The target was Immunity protein 50 from Bacillales, or possibly one domain of it.

Target sequence: MEENLKDMDFGYFIGQVVTGVNTDEHAPLVIQFEKGSLIVECPWRLCRNNEIILGETDCISAPDKFTYKEIYKIIGKKKIVGIDNFMGRFFVITFEDQIIFELFHASSYFEGWNLIGDNGFGLFTIPGGEYA

Starting nanobody, numbered sequentially along the chain: EVQLQASGGGLVQAGGSLRLSCAASGSSFDIYSMAWYRQSPGKERELVAKSRGDLTKYADSVKGRFTISNDAAKNTVDLQMNSLKPEDTAVYYCNALVQVTVDGRLLVVVVWGQGTQVTVSS

Predicted starting complex, target first:
């Protein structure tokens, strides 16, 4: 891979809406878009208007109160307005209504995130912070 | 619809071995990943081992004793469990993330198999 992730064209995803979020918290988080999917196996948080409104820690620490259904309540049917990727280690999806989804690939041993498009787009992180 | 069938559980003495097998079946799907989880009474279900292509991952408690392997041609994943300990006693569940096409759209869905009991006597 010869290009910086900052330079990758995520235009295929801009304007797509969130159509689903899996509800089984024992499995990796999967977010469905109209023409793609995001698989999340790393820490994450959701922010609105510069406040953290839900994070992975909430779902782990208080699973009776915070579930993946809460994610869909926040981002369901929202359009993607931006994607920013910082070296694969910090990955940010901006939705309409000032909602920001932040992903943190933070492991030398575990996978991080994988973004898949119906057009054949594929970008994923691997253990140690590499990507392909 | 994709289904997972797990097999290979049973009763074994400490220090023994068991091999679990899980096969995915259905129409028009591709496997993204397959994994084994386990759940002991009163505890949360935990990841034991995961396989995605050439990448593997193990829980610290089983590393060096368990080996996950896949056969992409058969859509199967096996878990070879060696040097079993009483604390490995649990119901083991096969899990897969699969890519399916529904109404012309590619989706990633989560699929679980039924549990298989592994009991390790001291």
């Amino acid at each position: 891979m010869e290009e910086n992730l900052k330079d990758m064209d995520f235009g295929y995803f801009i304007g797509q809406v969130v159509t689903g979020v899996n509800t089984d918290e024992h499995a990796p988080l999967v977010i469905q878009f109209e023409k793609g999917s995001l698989i999340v196996e790393c820490p994450w948080r959701l922010c609105r208007n510069n406040e953290i409104i839900l994070g992975e820690t909430d779902c782990i620490s208080a699973p009776d109160k915070f579930t993946y259904k809460e994610i869909y309540k926040i981002i369901g049917k929202k359009k993607i307005v931006g994607i920013d990727n910082f070296m694969g280690r910090f990955f940010v999806i901006t939705f309409e209504d000032q909602i920001i989804f932040e992903l943190f690939h933070a492991s030398s041993y575990f996978e991080g995130w994988n973004l898949i498009g119906d057009n054949g787009f594929g970008l994923f992180t691997i253990p140690g912070g590499e990507y392909a | 619809e994709v289904q997972l069938q797990a097999s290979g559980g049973g009763l074994v003495q400490a220090g023994g071995s068991l091999r679990l097998s899980c096969a995915a079946s259905g129409s028009s799907f591709d496997i993204y990943s397959m994994a084994w989880y386990r759940q002991s009474p009163g505890k949360e279900r935990e990841l034991v081992a995961k396989s995605r292509g050439d990448l593997t991952k193990y829980a610290d408690s089983v590393k060096g004793r368990f080996t996950i392997s896949n056969d992409a041609a058969k859509n199967t994943v096996d878990l070879q469990m060696n040097s079993l300990k009483p604390e490995d006693t649990a119901v083991y569940y096969c899990n897969a993330l699969v890519q399916v096409t529904v109404d012309g759209r590619l989706l990633v869905v989560v699929v679980w198999g039924q549990g298989t009991q592994v009991t390790v006597s001291s």

All structures and binding outcomes here came from prediction, and none was measured.

## Step 1: K50E and R105K

The K50E/R105K variant was predicted to bind less tightly than the baseline, at this point the starting design. In CDR2, K50 had formed a salt bridge with target E41, while R105 in CDR3 had hydrogen-bonded to the backbone of target F33 and E34. The variant had no reliable pose. Facing an acid with another acid was a plausible cause, though the mutations were not separated.

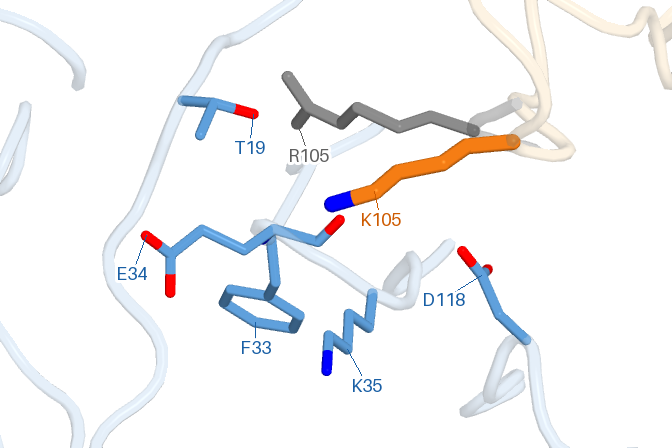
R105K overlaid on the baseline pose near target F33 and E34, with the old side chain gray, the new one orange and target residues blue. The close-ups each come from a single predicted structure, whose polar contacts are dashed; a bond that most other predictions lack is treated as absent in the text.

## Step 2: V110N

The V110N variant was a worse predicted binder than the baseline. V110 in CDR3 had rested against target N22 and A27, and with asparagine no dependable complex emerged. A polar amide probably suited this contact less well than a hydrocarbon side chain.

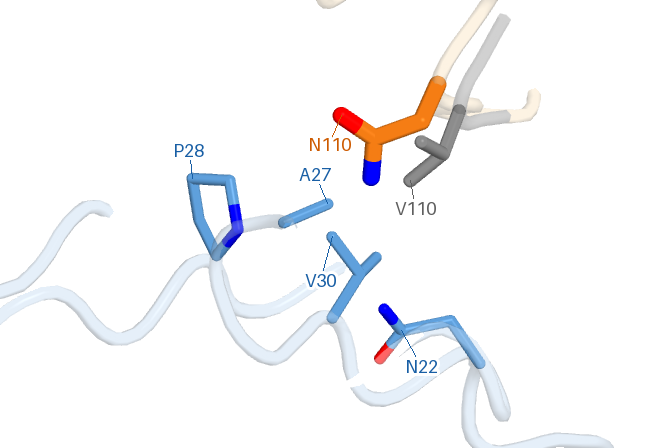
V110N beside target N22, A27, P28 and V30.

## Step 3: K50G and Q99F

Given K50G and Q99F, the model expected diminished binding. Glycine removed the charge that had paired with target E41, and phenylalanine added bulk where Q99 in CDR3 had only grazed target I116. The pose became uncertain, and either change could have been responsible.

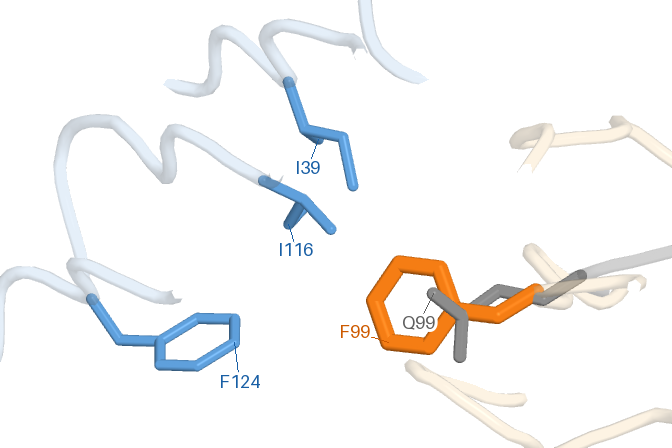
Q99F near target I39, I116 and F124.

## Step 4: Y32W and L97R

The Y32W/L97R variant lost predicted affinity. Y32 in CDR1 had lain against target I39 and N114, hydrogen-bonding to the latter, and L97 in CDR3 had covered target P28 and I39. The variant could not be placed confidently. Both a larger ring and a charge on this nonpolar patch were possible liabilities.

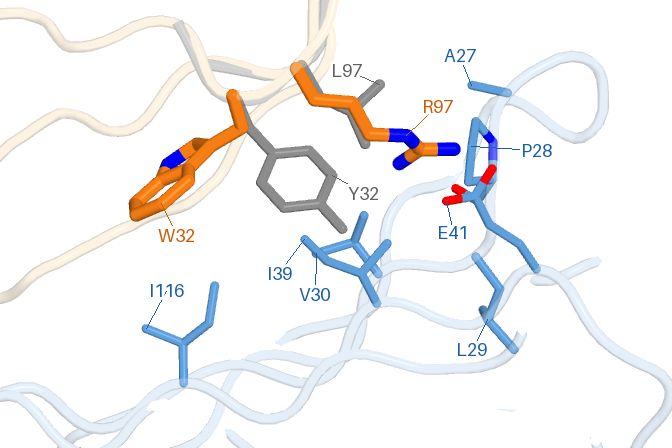
Y32W and L97R overlaid on the baseline pose near target P28, I39 and E41.

## Step 5: Y32S

With Y32S, predicted affinity went down, and the binding mode was unresolved. Serine retained a hydroxyl but was probably too short to cover target I39 or reach N114 as tyrosine had.

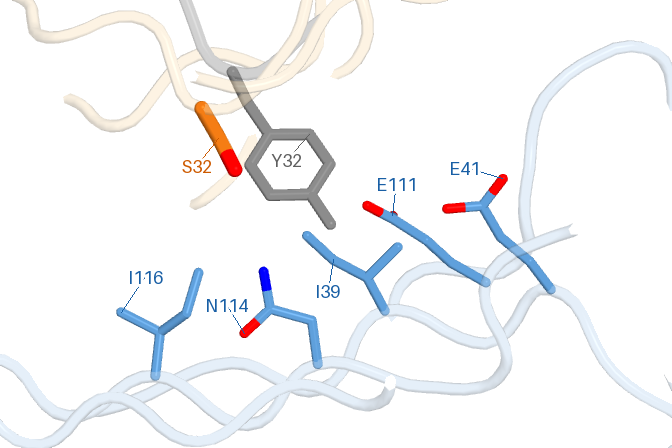
Y32S near target I39, N114 and I116.

## Step 6: K57W and L97Y

After K57W and L97Y, the modelled binder held the target more loosely than the baseline did. K57 in CDR2 had leaned on target F110, and L97 on target P28 and I39. No trustworthy pose remained, perhaps because one or both aromatic rings were too bulky.

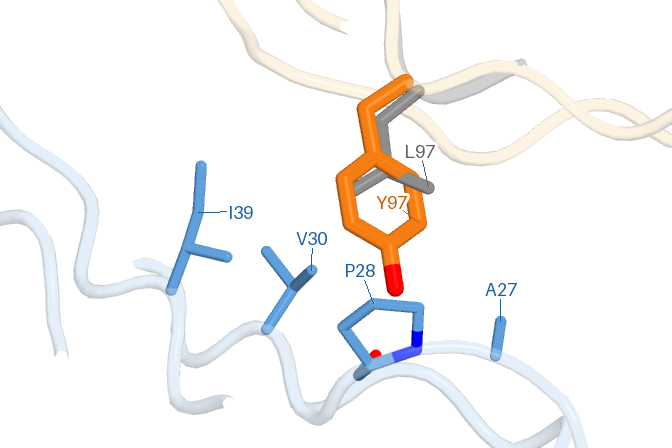
L97Y overlaid on the baseline pose near target P28, V30 and I39.

## Step 7: Y58Q and L97I

The Y58Q/L97I variant was predicted to bind about as tightly as the baseline and was not carried forward. Position 58 in CDR2 kept its hydrogen bond to target Y109, which used the binder's backbone. Isoleucine covered target P28 and I39 as leucine had, consistent with a site suited to aliphatic groups of that size.

Elsewhere, binder L47 gained contact with target F110 and binder W112 with target A27, while binder R52 shifted its packing from target E111 to F124.

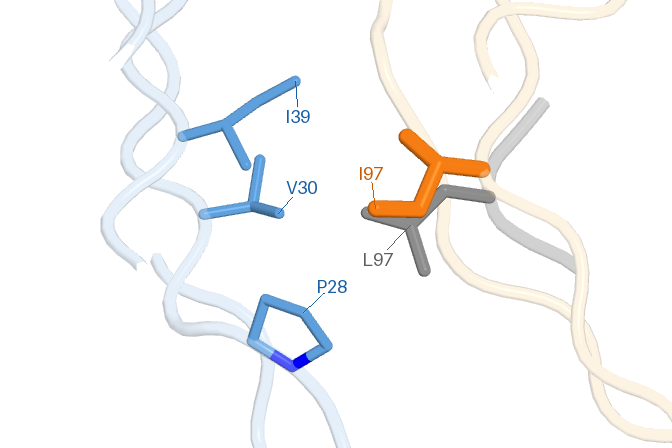
L97I beside target P28, V30 and I39.

## Step 8: K50I and V108A

The K50I/V108A variant was a poorer predicted binder than the baseline, with no credible pose. Isoleucine could not replace the salt bridge to target E41. V108 in CDR3 had nestled against target V30, S37 and I39, with a backbone hydrogen bond to Q32, and alanine offered less surface to fill that space. Either loss might have mattered.

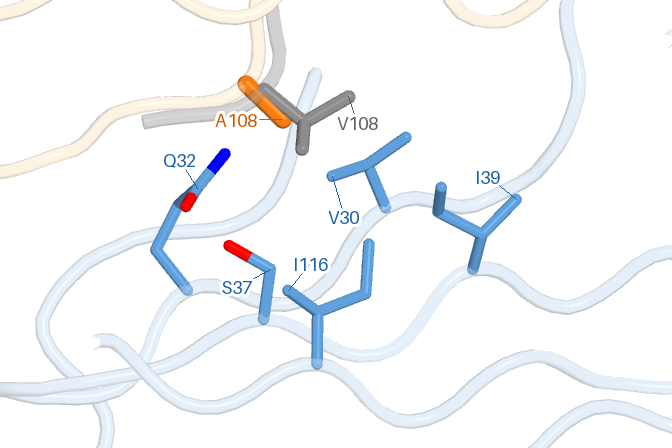
V108A overlaid on the baseline pose near target V30, Q32, S37 and I39.

## Step 9: K57I

Given K57I, the model expected greatly improved binding, and this variant became the baseline. Lysine had packed only against target F110, whereas isoleucine engaged Y109, F110 and E111. A compact, branched hydrocarbon apparently fitted this partly aromatic loop better than a flexible, charged chain. Binder W112 also gained contact with target A27, although R105 lost its hydrogen bond to target F33 and its packing against E34.

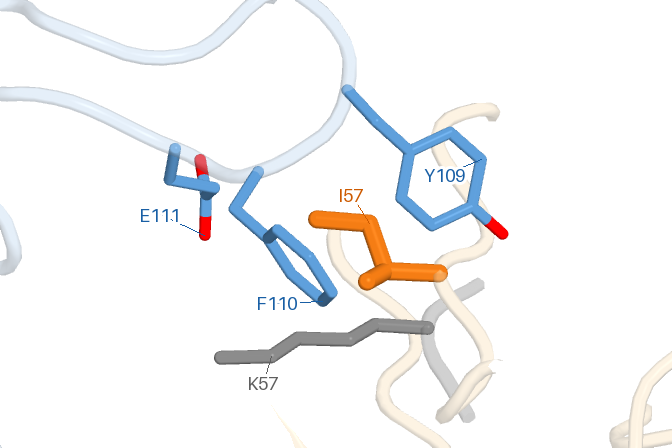
K57I beside target Y109, F110 and E111.

## Step 10: S28E

The S28E variant roughly kept its predicted affinity and was not retained. Neither serine nor glutamate at this CDR1 position touched the target consistently, so the added charge probably had little to act on.

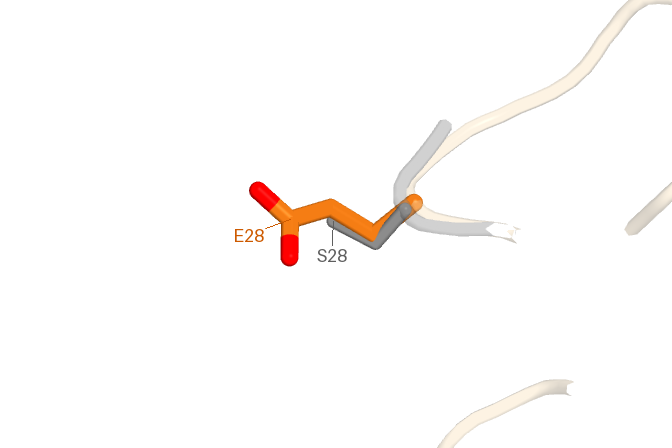
S28E, with no target residue close enough to be drawn.

## Step 11: L97W and L106F

With L97W and L106F, predicted affinity fell sharply, and the pose was no longer well defined. L106 in CDR3 had only brushed target D118, whereas L97 had sat against target P28 and I39. Crowding by tryptophan would fit the earlier results at position 97, but L106F could also have contributed.

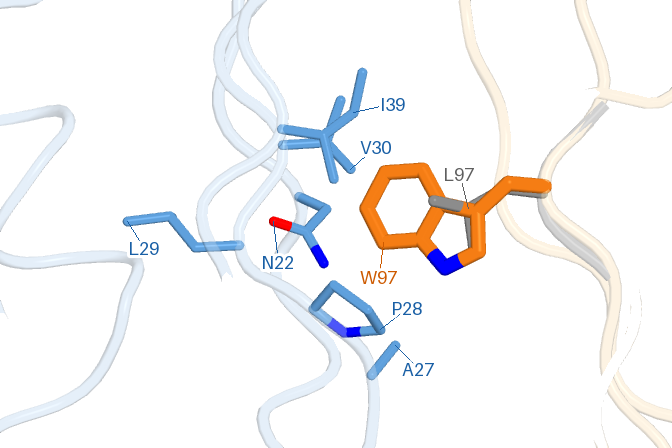
L97W overlaid on the baseline pose near target P28, V30 and I39.

## Step 12: Y58G and L106G

After Y58G and L106G, the binder's predicted grip was looser than the baseline's. G58 preserved the backbone hydrogen bond to target Y109 and G106 gained one to target D118, while binder W112 lost contact with target A27. These contacts did not clearly explain the decline. The glycines may have made the loops too flexible.

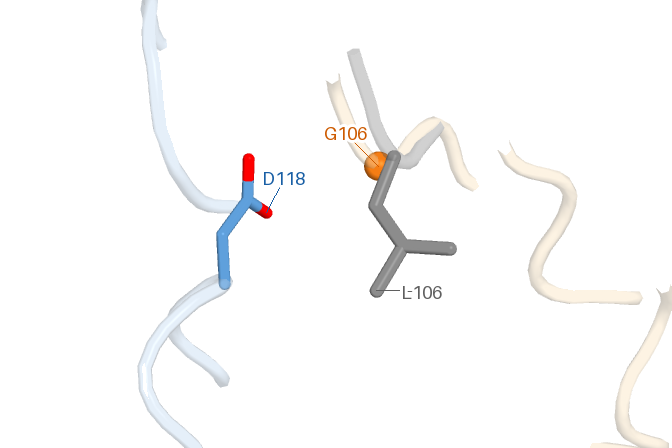
L106G beside target D118.

## Step 13: R105F

The R105F variant was predicted to bind far less tightly than the baseline. Arginine had by now only skimmed target E34, and phenylalanine made marginal contact with E34 and D118. The contacts did not account for so large a loss, although a positive charge near these acids may have helped at a distance.

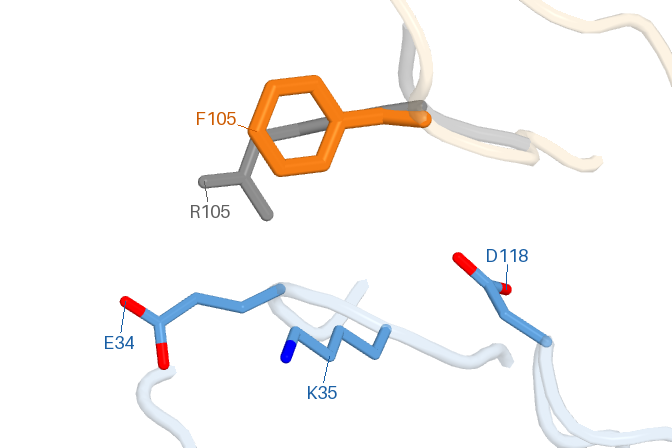
R105F near target E34, K35 and D118.

## Step 14: R52W and V108H

The R52W/V108H variant was a much worse predicted binder than the baseline and lacked a convincing pose. R52 in CDR2 had formed a salt bridge with target E111 and lain against F124. Tryptophan removed that charge, while histidine brought a larger, polar ring to V108's site on target V30, S37 and I39. Their effects could not be separated.

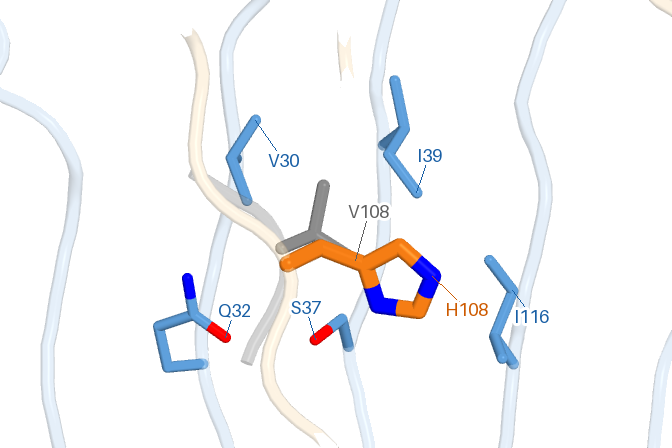
V108H overlaid on the baseline pose near target V30, Q32, S37 and I39.

## Step 15: L55F and I57F

Given L55F and I57F, the model expected weaker binding. L55 in CDR2 had packed against target E111 and P127, but F55 found no lasting contact. F57 kept target E111 and lost Y109 and F110. This surface seemed to favor branched aliphatic shapes over larger flat rings.

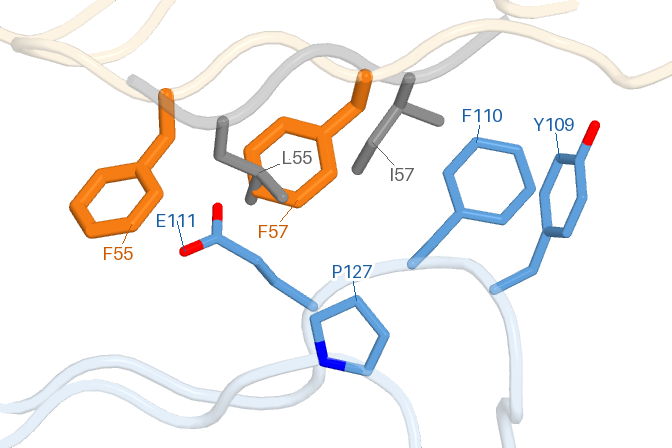
L55F and I57F near target Y109, F110, E111 and P127.

## Step 16: L106R and V110I

The L106R/V110I variant gained predicted affinity and became the baseline. Where leucine had scarcely reached target D118, R106 packed against it and made a backbone hydrogen bond. V110 had by then contacted only target A27, and the larger I110 reached N22 too, although binder V108 lost contact with target I39. A positive charge near an acid and fuller packing were both plausible benefits, but neither mutation was tested alone.

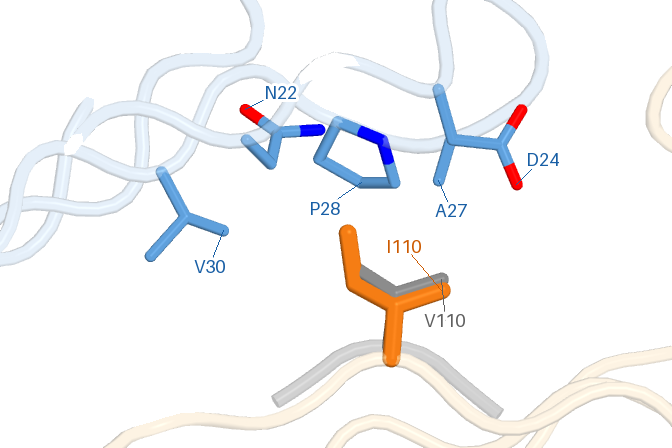
V110I beside target N22, D24, A27, P28 and V30.

## Step 17: R52S and L107Y

With R52S and L107Y, predicted affinity dropped steeply, and no reliable complex was found. Serine could not sustain the salt bridge to target E111, and L107 in CDR3 had made only glancing contact with target Q32. The lost charge was the likelier cause, as it may have been in step 14, but it was never isolated.

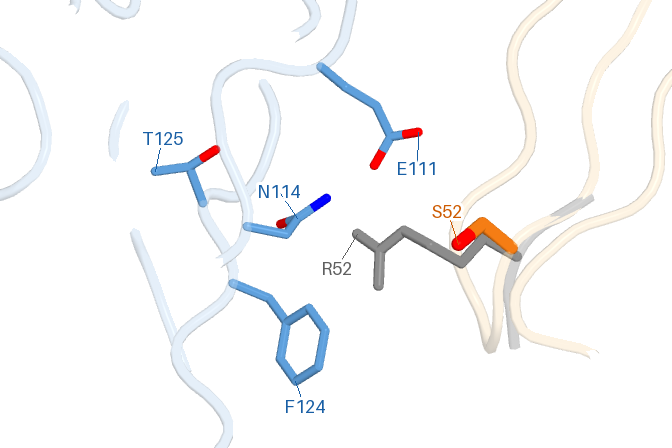
R52S overlaid on the baseline pose near target E111, N114 and F124.

## The design and its target

The best design carried K57I, L106R and V110I. It had a confidently modelled interface and was predicted to bind far better than the starting nanobody.

Final sequence: EVQLQASGGGLVQAGGSLRLSCAASGSSFDIYSMAWYRQSPGKERELVAKSRGDLTIYADSVKGRFTISNDAAKNTVDLQMNSLKPEDTAVYYCNALVQVTVDGRRLVVIVWGQGTQVTVSS

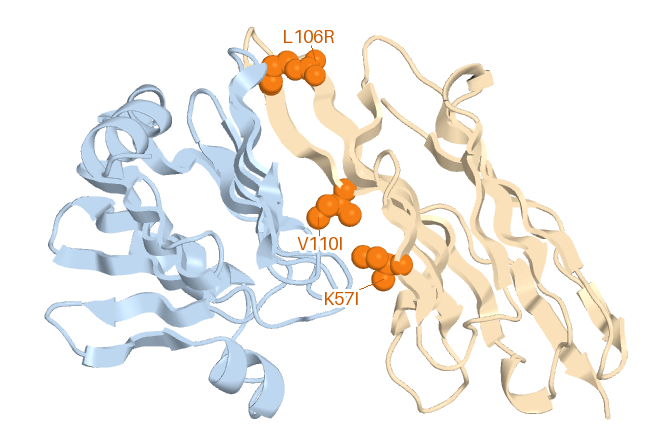
The final complex, with the target pale blue, the binder pale orange and side chains that differed from the start as orange spheres.

The predictions favored positive charges at binder positions 50 and 52, where K50 paired with target E41 and E111, and R52 with E111. They also favored keeping R105 and, less certainly, placing arginine at 106 beside target D118.

The packing positions suited moderately sized aliphatic side chains. The clearest was isoleucine at 57, against target Y109, F110 and E111. Others were leucine at 55 on target E111 and P127, leucine or isoleucine at 97 on P28 and I39, valine at 108 on V30 and S37, and isoleucine or valine at 110 on N22 and A27. Tyrosine at 32 supplied both packing and a hydrogen bond to target N114. The framework residues R45, K63 and W112 also contacted the target but were never varied.

The predictions argued against removing the charges at 50, 52 or 105, shrinking Y32 or V108, pairing glycines at 58 and 106, or putting aromatic or polar groups into the aliphatic sites. Much of that evidence came from paired mutations, so it was firmest for Y32S, R105F and V110N, each tested alone.